# A nanobody against ribosomal protein bS6, position by position

We start with a 116-residue nanobody, modelled against a mostly helical surface of the small ribosomal subunit protein bS6 from Trichormus variabilis. Every structure and outcome here is a prediction, and none rests on a binding measurement.

The target sequence: MSTVYETLYILRPDLTDEQVELAIAKYQNLLQEQGATDIEVQNRGKRRLAYEIKKQRDGFYVQFNYNAPGKAIAILERAMRLSEEVIRYLTVKQEVTKEKEDKVAVTA

The starting design: QLQLVESGGGLVQAGGSLRLSCTASGSVYMAGWFRQGPGKEREFVAYIGWSNGNAYYADSVKGRFTISRDNAKNTLYLQMNSLKSEDTAVYYCAALESLFDLDPVWGKGTRVTVSS

Predicted starting complex, target first:
């Protein structure tokens, strides 16, 4: 049984490094409470997308890669949706079967 | 309001050990340790989930430091082994009362000095 997910989320740019670390830790802990395993965390740091100035794209970008039951995603995303610090999130289910995989489009 | 009191800091020789304690006066969802060395920004050391006991460590302390908690005493610990001079810092306890808090409560800090 292998359901691999990737969640990319963006934290408000006005957070301190300590607040970013605490945010990462609390969402990582939430996933573990919900049965997630093999959680890999990438703190991509504060970034600005090249595309735009009119629309705010600054923030701390964090990526989780993990194995979890499907209910964990709903719980994680609800927590992020209700938070004041996460301004955007996206979770992609990753297929484990691949010979020659092309990255699939975002699953909605 | 949640309050945190650290203790256990002191002077220790390189290679030595020290255990820090942090007692919390209220509900804790998640707690951890940060440190600030001379002339440096405060940095993450370790976290622990209060209910599940799952621990997370900064790479610089992995294998040398152990975070733990005693739910009955509402107390957080940091066992520091194989101390190096670069571990010299003021160590701060930090805690979140709930999943939805982002602003931790901070202790006042306890100084650790590692001499060569």
């Amino acid at each position: 049984m292998s359901t691999v997910y990737e969640t990319l989320y963006i934290l408000r740019p006005d957070l301190t490094d300590e607040q970013v670390e605490l945010a990462i830790a609390k969402y990582q802990n939430l996933l573990q409470e919900q049965g997630a395993t093999d959680i890999e965390v990438q703190n991509r740091g504060k970034r600005r997308l090249a595309y735009e100035i009119k629309k705010q794209r600054d923030g701390f970008y964090v990526q989780f890669n993990y194995n979890a039951p499907g209910k964990a995603i709903a719980i994680l995303e609800r927590a992020m949706r209700l938070s004041e610090e996460v301004i955007r999130y996206l979770t992609v289910k990753q297929e484990v079967t691949k010979e020659k995989e092309d990255k699939v489009a975002v699953t909605a | 309001q949640l309050q945190l009191v650290e203790s256990g800091g002191g002077l220790v020789q390189a290679g030595g050990s020290l255990r820090l304690s942090c007692t919390a006066s209220g509900s804790v969802y998640m707690a951890g340790w940060f440190r600030q060395g001379p002339g440096k920004e405060r940095e993450f050391v370790a976290y622990i989930g209060w209910s599940n006991g799952n621990a997370y460590y900064a790479d610089s302390v992995k294998g040398r430091f152990t975070i733990s908690r005693d739910n009955a005493k509402n107390t957080l610990y940091l066992q520091m082994n194989s101390l190096k001079s670069e571990d010299t810092a003021v160590y701060y306890c930090a805690a979140l009362e709930s999943l939805f808090d982002l602003d931790p409560v901070w202790g006042k800090g306890t100084r650790v000095t590692v001499s060569s």

Residues are numbered sequentially along each chain, without an antibody scheme. The nanobody lies along one target helix. At one end, binder R42 forms a salt bridge with target E18, which binder F34 and W106 also touch. In the middle, binder F34, L96 and P104 gather around target L22, while binder M30 and Y47 cover target A25. The binder's backbone at L99 and D101 hydrogen-bonds to target K26. Farther along, binder Y29 and N52 hydrogen-bond to target N29, and binder N54 and Y56 to target Q32.

Each design is made from, and compared with, the best one so far, which we call the current lead.

## The middle of the helix and its flanks

Our first design, Y47K+L99E, is a far poorer predicted binder. Binder Y47 had rested on target A25, and binder L99 on target K26 and L30; now the nanobody cannot be placed reliably. Burying charges against nonpolar surface is a plausible cause, though the pair does not tell us each mutation's share.

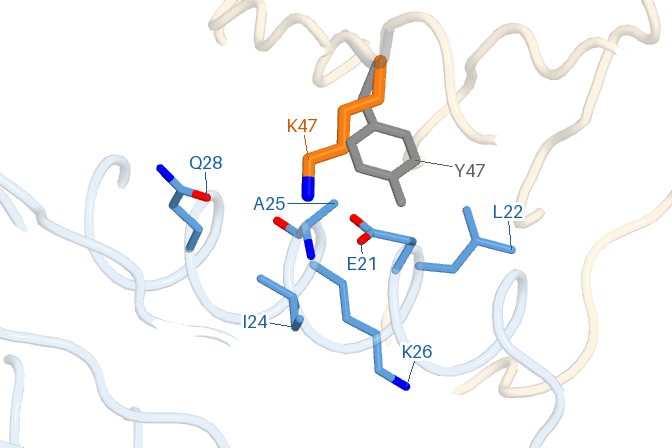
Y47K is laid onto the earlier pose, with the old side chain gray, the new one orange, and target residues including L22, A25 and K26 blue. These views use one predicted model apiece and draw its polar contacts as dashes; the text follows the consensus of the predictions, so the two can differ.

F100V is predicted to be harmless. The phenylalanine only grazes target K26, A79 and L82, and the valine only grazes target E85. Binder Y29 and L102 pick up contacts with target E33 and L22, respectively, to no net benefit.

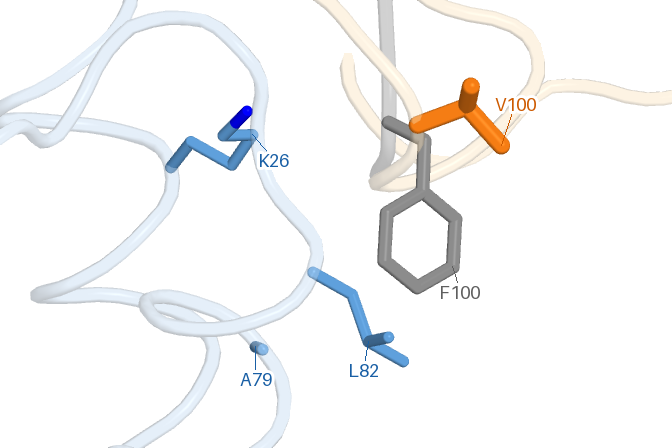
F100V is shown with target K26, A79 and L82.

Y29V+S51Y underperforms in silico. Valine cannot make binder Y29's hydrogen bond to target N29, and tyrosine adds bulk where binder S51 had just reached target E33. Either could matter, and there is no trustworthy model of the complex to consult.

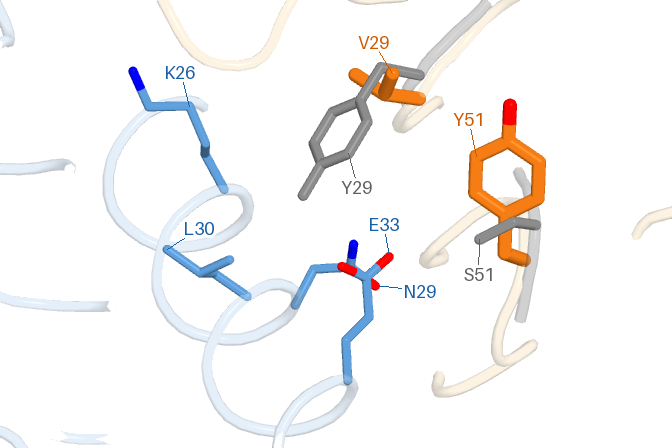
Y29V+S51Y is shown with target K26, N29, L30 and E33.

F100E leaves predicted binding about the same. The glutamate keeps only a faint contact with target K26, and binder L102 again gains target L22. The ring at binder position 100 appears to contribute little here.

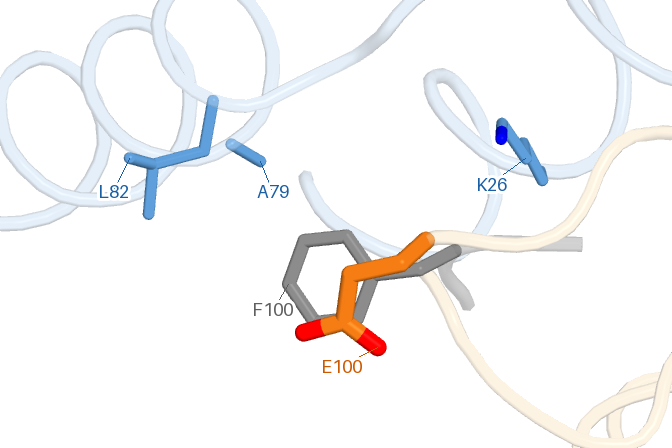
F100E is shown with target K26, A79 and L82.

D103S is expected neither to help nor to hurt. The aspartate's hydrogen bond to target Q19 gives way to a glancing contact from serine, so that bond looks dispensable.

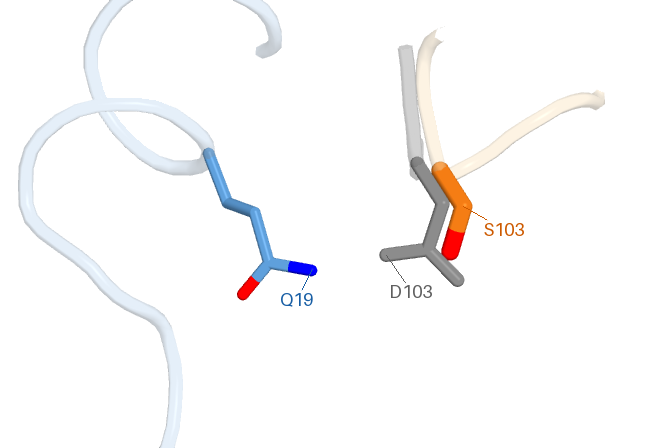
D103S is shown beside target Q19.

## Around target A25, K26 and N29

G49D is predicted to destabilize the complex. Binder G49 sits at the edge of contact with target N29, and with aspartate there, no dependable binding arrangement emerges. Glycine has no side chain, so the trouble could be size or charge.

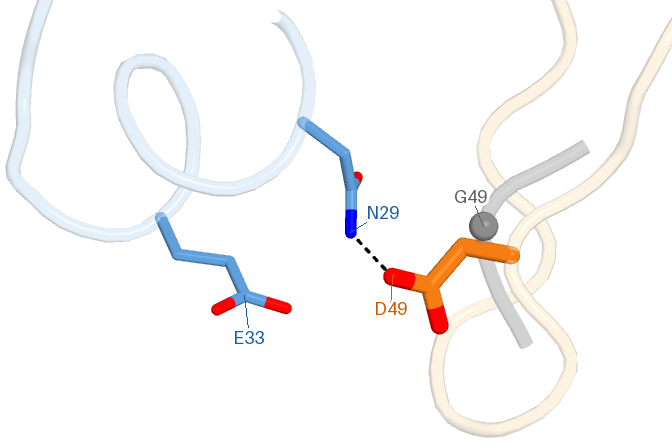
G49D is shown with target N29 and E33.

G49E is predicted to be very harmful. It brings the same charge on a longer side chain to the spot beside target N29, and the nanobody's placement is again uncertain. That would fit a shortage of room.

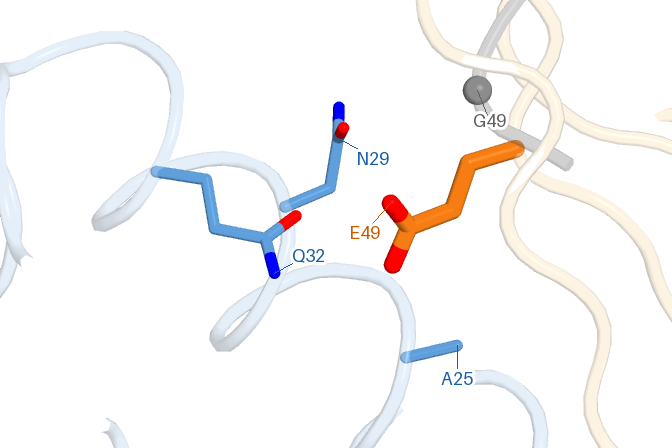
G49E is shown with target A25, N29 and Q32.

A55T performs like the current lead in silico. Neither alanine nor threonine makes a lasting contact with the target, which probably explains the indifference.

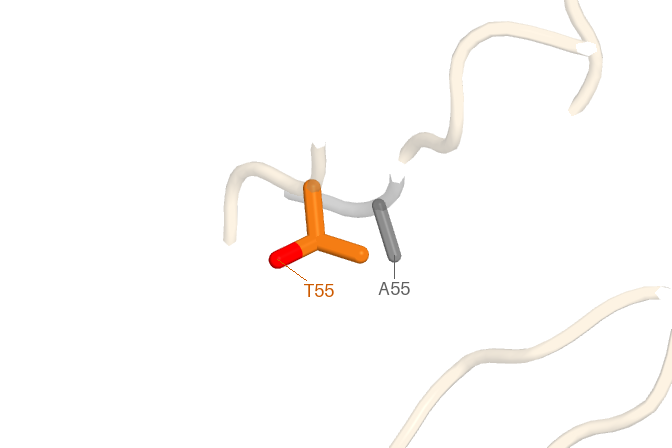
A55T is shown with no target residue near enough to draw.

N52Y is predicted to be harmless. A hydrogen bond to target N29 is exchanged for a ring lying against target E33. Elsewhere, binder L102 leaves target L15, and binder E41 no longer sits near the like charge of target D17. The gains and losses may simply cancel.

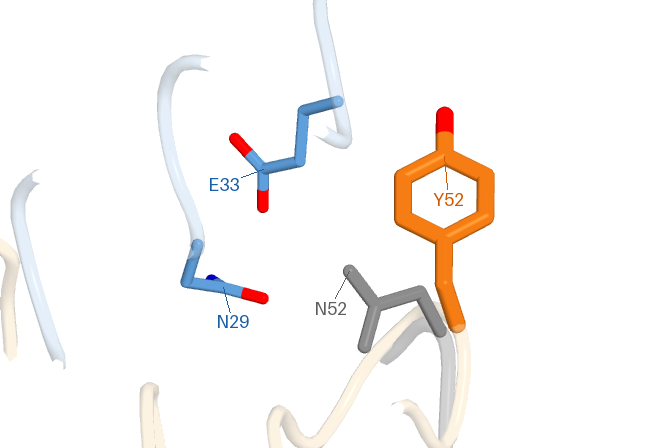
N52Y is shown with target N29 and E33.

Y47N is expected to hurt. The ring that covered target A25 becomes a short, polar amide, and the complex cannot be modelled with confidence. Alanine's side chain is just a methyl group, so it probably favors a nonpolar partner.

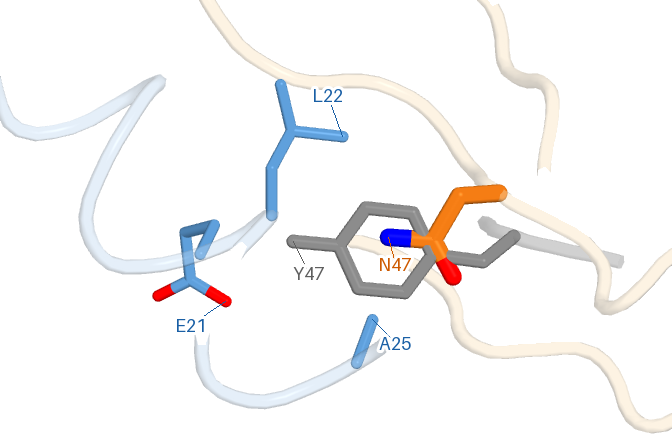
Y47N is shown with target E21, L22 and A25.

L99D makes little difference to predicted binding. The leucine had lain against target K26 and L30, with a backbone hydrogen bond to that lysine; the aspartate merely brushes it. Binder L96 and D101 also lose their hold on target K26, and binder Y29 its bond to target N29. The contacts do not explain why this costs so little.

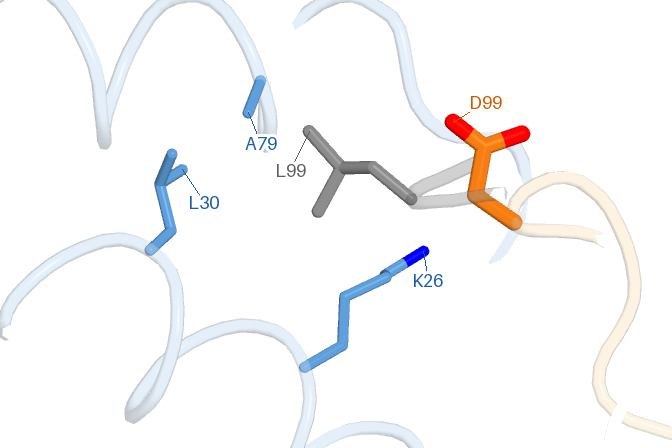
L99D is shown with target K26, L30 and A79.

G49Y gives a poorer predicted binder. A large, uncharged ring replaces the glycine near target N29, and again no reliable pose results. Charge alone therefore cannot explain this position, whereas crowding would fit aspartate, glutamate and tyrosine alike.

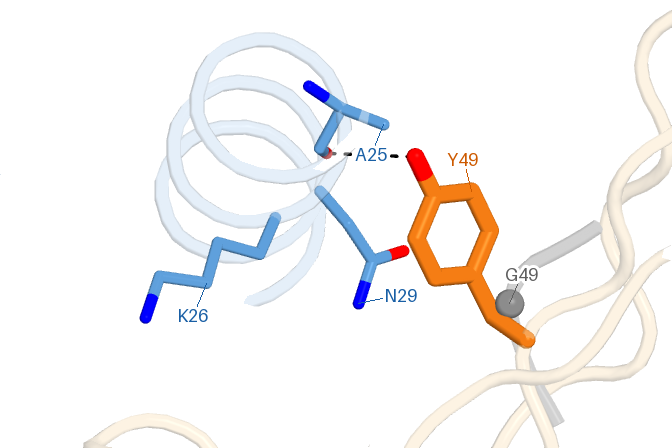
G49Y is shown with target A25, K26 and N29.

Y47E is predicted to destabilize the complex. The aromatic cover over target A25 is gone, and the binding geometry becomes uncertain. Repulsion from nearby target E21 may contribute, but neutral asparagine also underperforms, so lost nonpolar contact is the simpler reading.

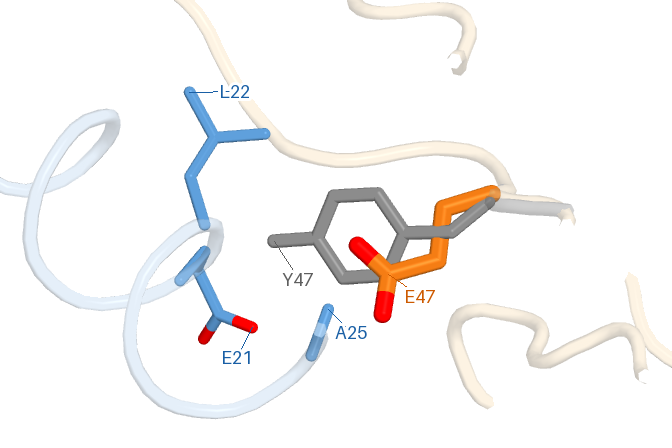
Y47E is laid onto the earlier pose beside target E21, L22 and A25.

## The two ends of the helix

D103L is predicted to be harmless. Leucine leans on target Q19 where aspartate had hydrogen-bonded to it, and binder N54 loses its packing against target Q32. Acidic, small polar and nonpolar side chains all seem acceptable at binder position 103.

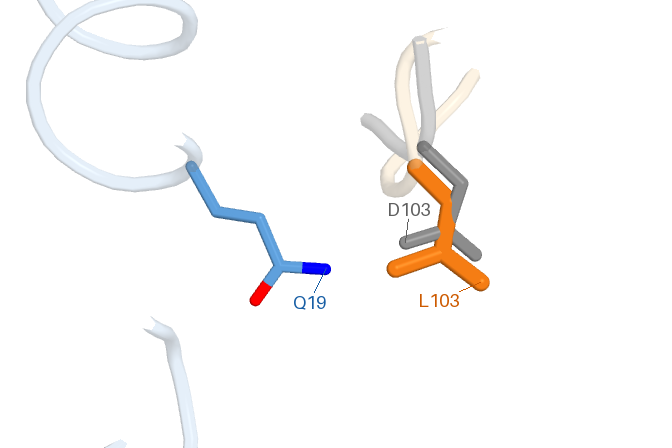
D103L is shown beside target Q19.

S51K is a far better predicted binder and becomes the current lead. Where serine scarcely reached target E33, lysine lies against it. Binder Y29 gains a hydrogen bond to the backbone of target L30, and binder E41 is no longer close to target D17. A long, positive side chain plausibly suits this acidic end of the helix, although the model shows packing rather than a salt bridge.

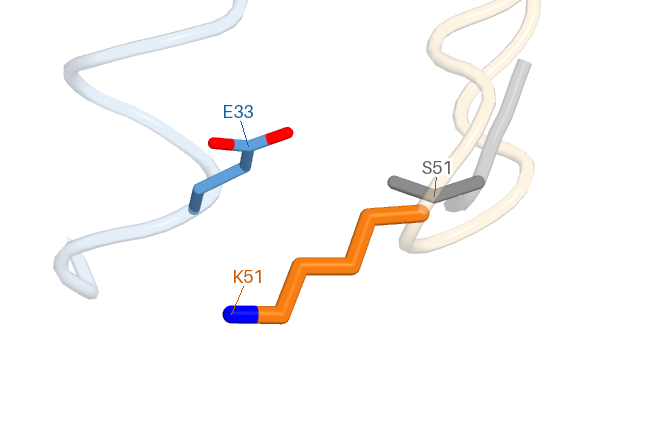
S51K is shown beside target E33.

On that background, G49P+L102V underperforms in silico. The proline presses against target N29, while the valine keeps target E85 but loses target L15. Binder N54 and Y56 gain hydrogen bonds to target Q32 and Q28, respectively, yet binder K51 comes away from target E33. That loss may outweigh the new bonds, but we cannot assign it to either mutation.

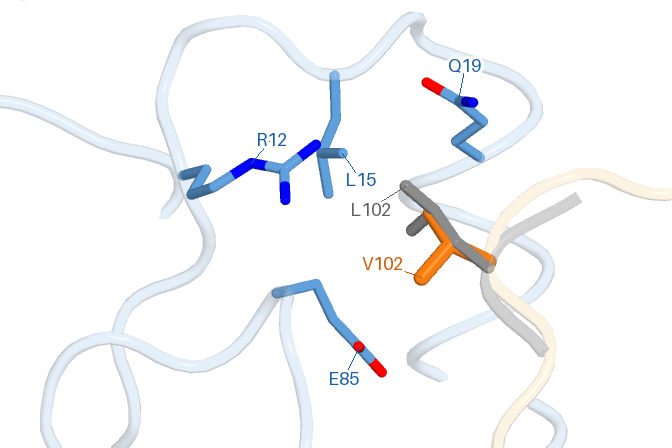
L102V is shown with target R12, L15, Q19 and E85.

## The helix face from target L22 to L30

Y47L is predicted to stabilize the complex, and it joins S51K in the current lead. Leucine keeps the contact with target A25 and adds target L22. Binder M30, F34 and F44 settle against target N29, E18 and E21, respectively, although binder Y29 loses hydrogen bonds to target K26 and N29. Set beside the polar substitutions, this suggests that binder position 47 needs nonpolar surface, and that leucine fits better than a ring.

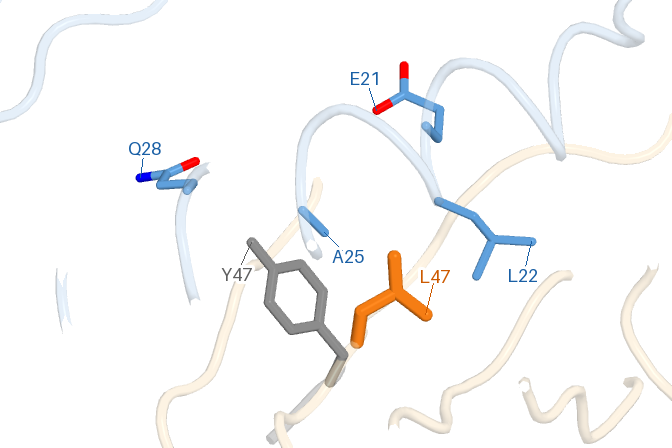
Y47L is shown with target E21, L22, A25 and Q28.

M30L+L99V outperforms the current lead in silico, and both mutations are carried forward. Binder L30 keeps the methionine's contacts with target A25 and K26 but gives up target N29. Binder V99 retains the packing and backbone hydrogen bond to target K26, and adds target Y27, L30 and A79. Binder Y29 recovers its bonds to target K26 and N29, while binder N52, Y56 and L102 lose hydrogen bonds. Snugger nonpolar packing may explain the gain, but the credit belongs to the pair.

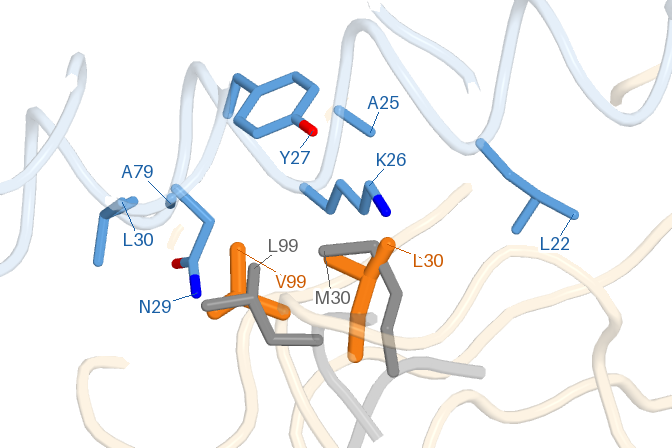
M30L+L99V is shown with target residues including A25, K26, Y27, L30 and A79.

Y29F is predicted to be neutral, so the current lead keeps its tyrosine. Without the hydroxyl, the hydrogen bonds to the backbone of target K26 and L30 disappear. The ring instead lies across target K26, N29, L30 and E33, and the residue's own backbone bonds to target N29. Broader packing may make up for the lost bonds.

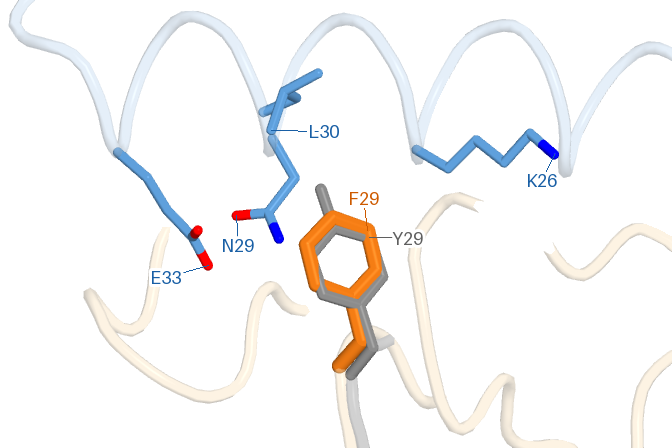
Y29F is shown with target K26, N29, L30 and E33.

## The interface as a whole

The best design of the series carries M30L+Y47L+S51K+L99V. It is a far better predicted binder than the start, and its interface is modelled with confidence.

Its sequence: QLQLVESGGGLVQAGGSLRLSCTASGSVYLAGWFRQGPGKEREFVALIGWKNGNAYYADSVKGRFTISRDNAKNTLYLQMNSLKSEDTAVYYCAALESVFDLDPVWGKGTRVTVSS

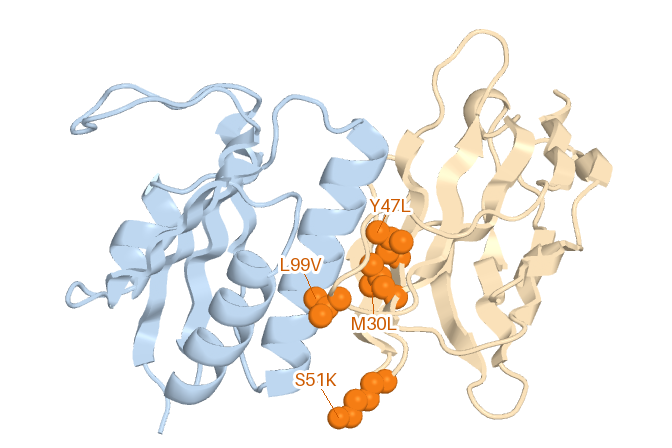
The final complex is shown with the target pale blue, the binder pale orange, and side chains that differ from the start as orange spheres.

So what does this target want? The predictions favor nonpolar cover over the middle of its helix, with positive side chains at the acidic ends. Lysine at binder position 51, against target E33, gives the largest predicted gain, while binder R42 pairs with target E18 at the other end. Between them, the predictions favor leucine at binder position 47 over target L22 and A25, and binder L30 and V99 together around target K26.

Binder position 29 accepts either tyrosine or phenylalanine. Binder F34, F44, Y56, L96, P104 and W106 fill out the modelled interface, though, like R42, they are never varied. Binder positions 52, 55, 100 and 103 tolerate the substitutions tried without profiting from them.

The predictions argue against polar or charged side chains at binder position 47, and against replacing binder G49, where the helix appears to leave little room for anything but glycine.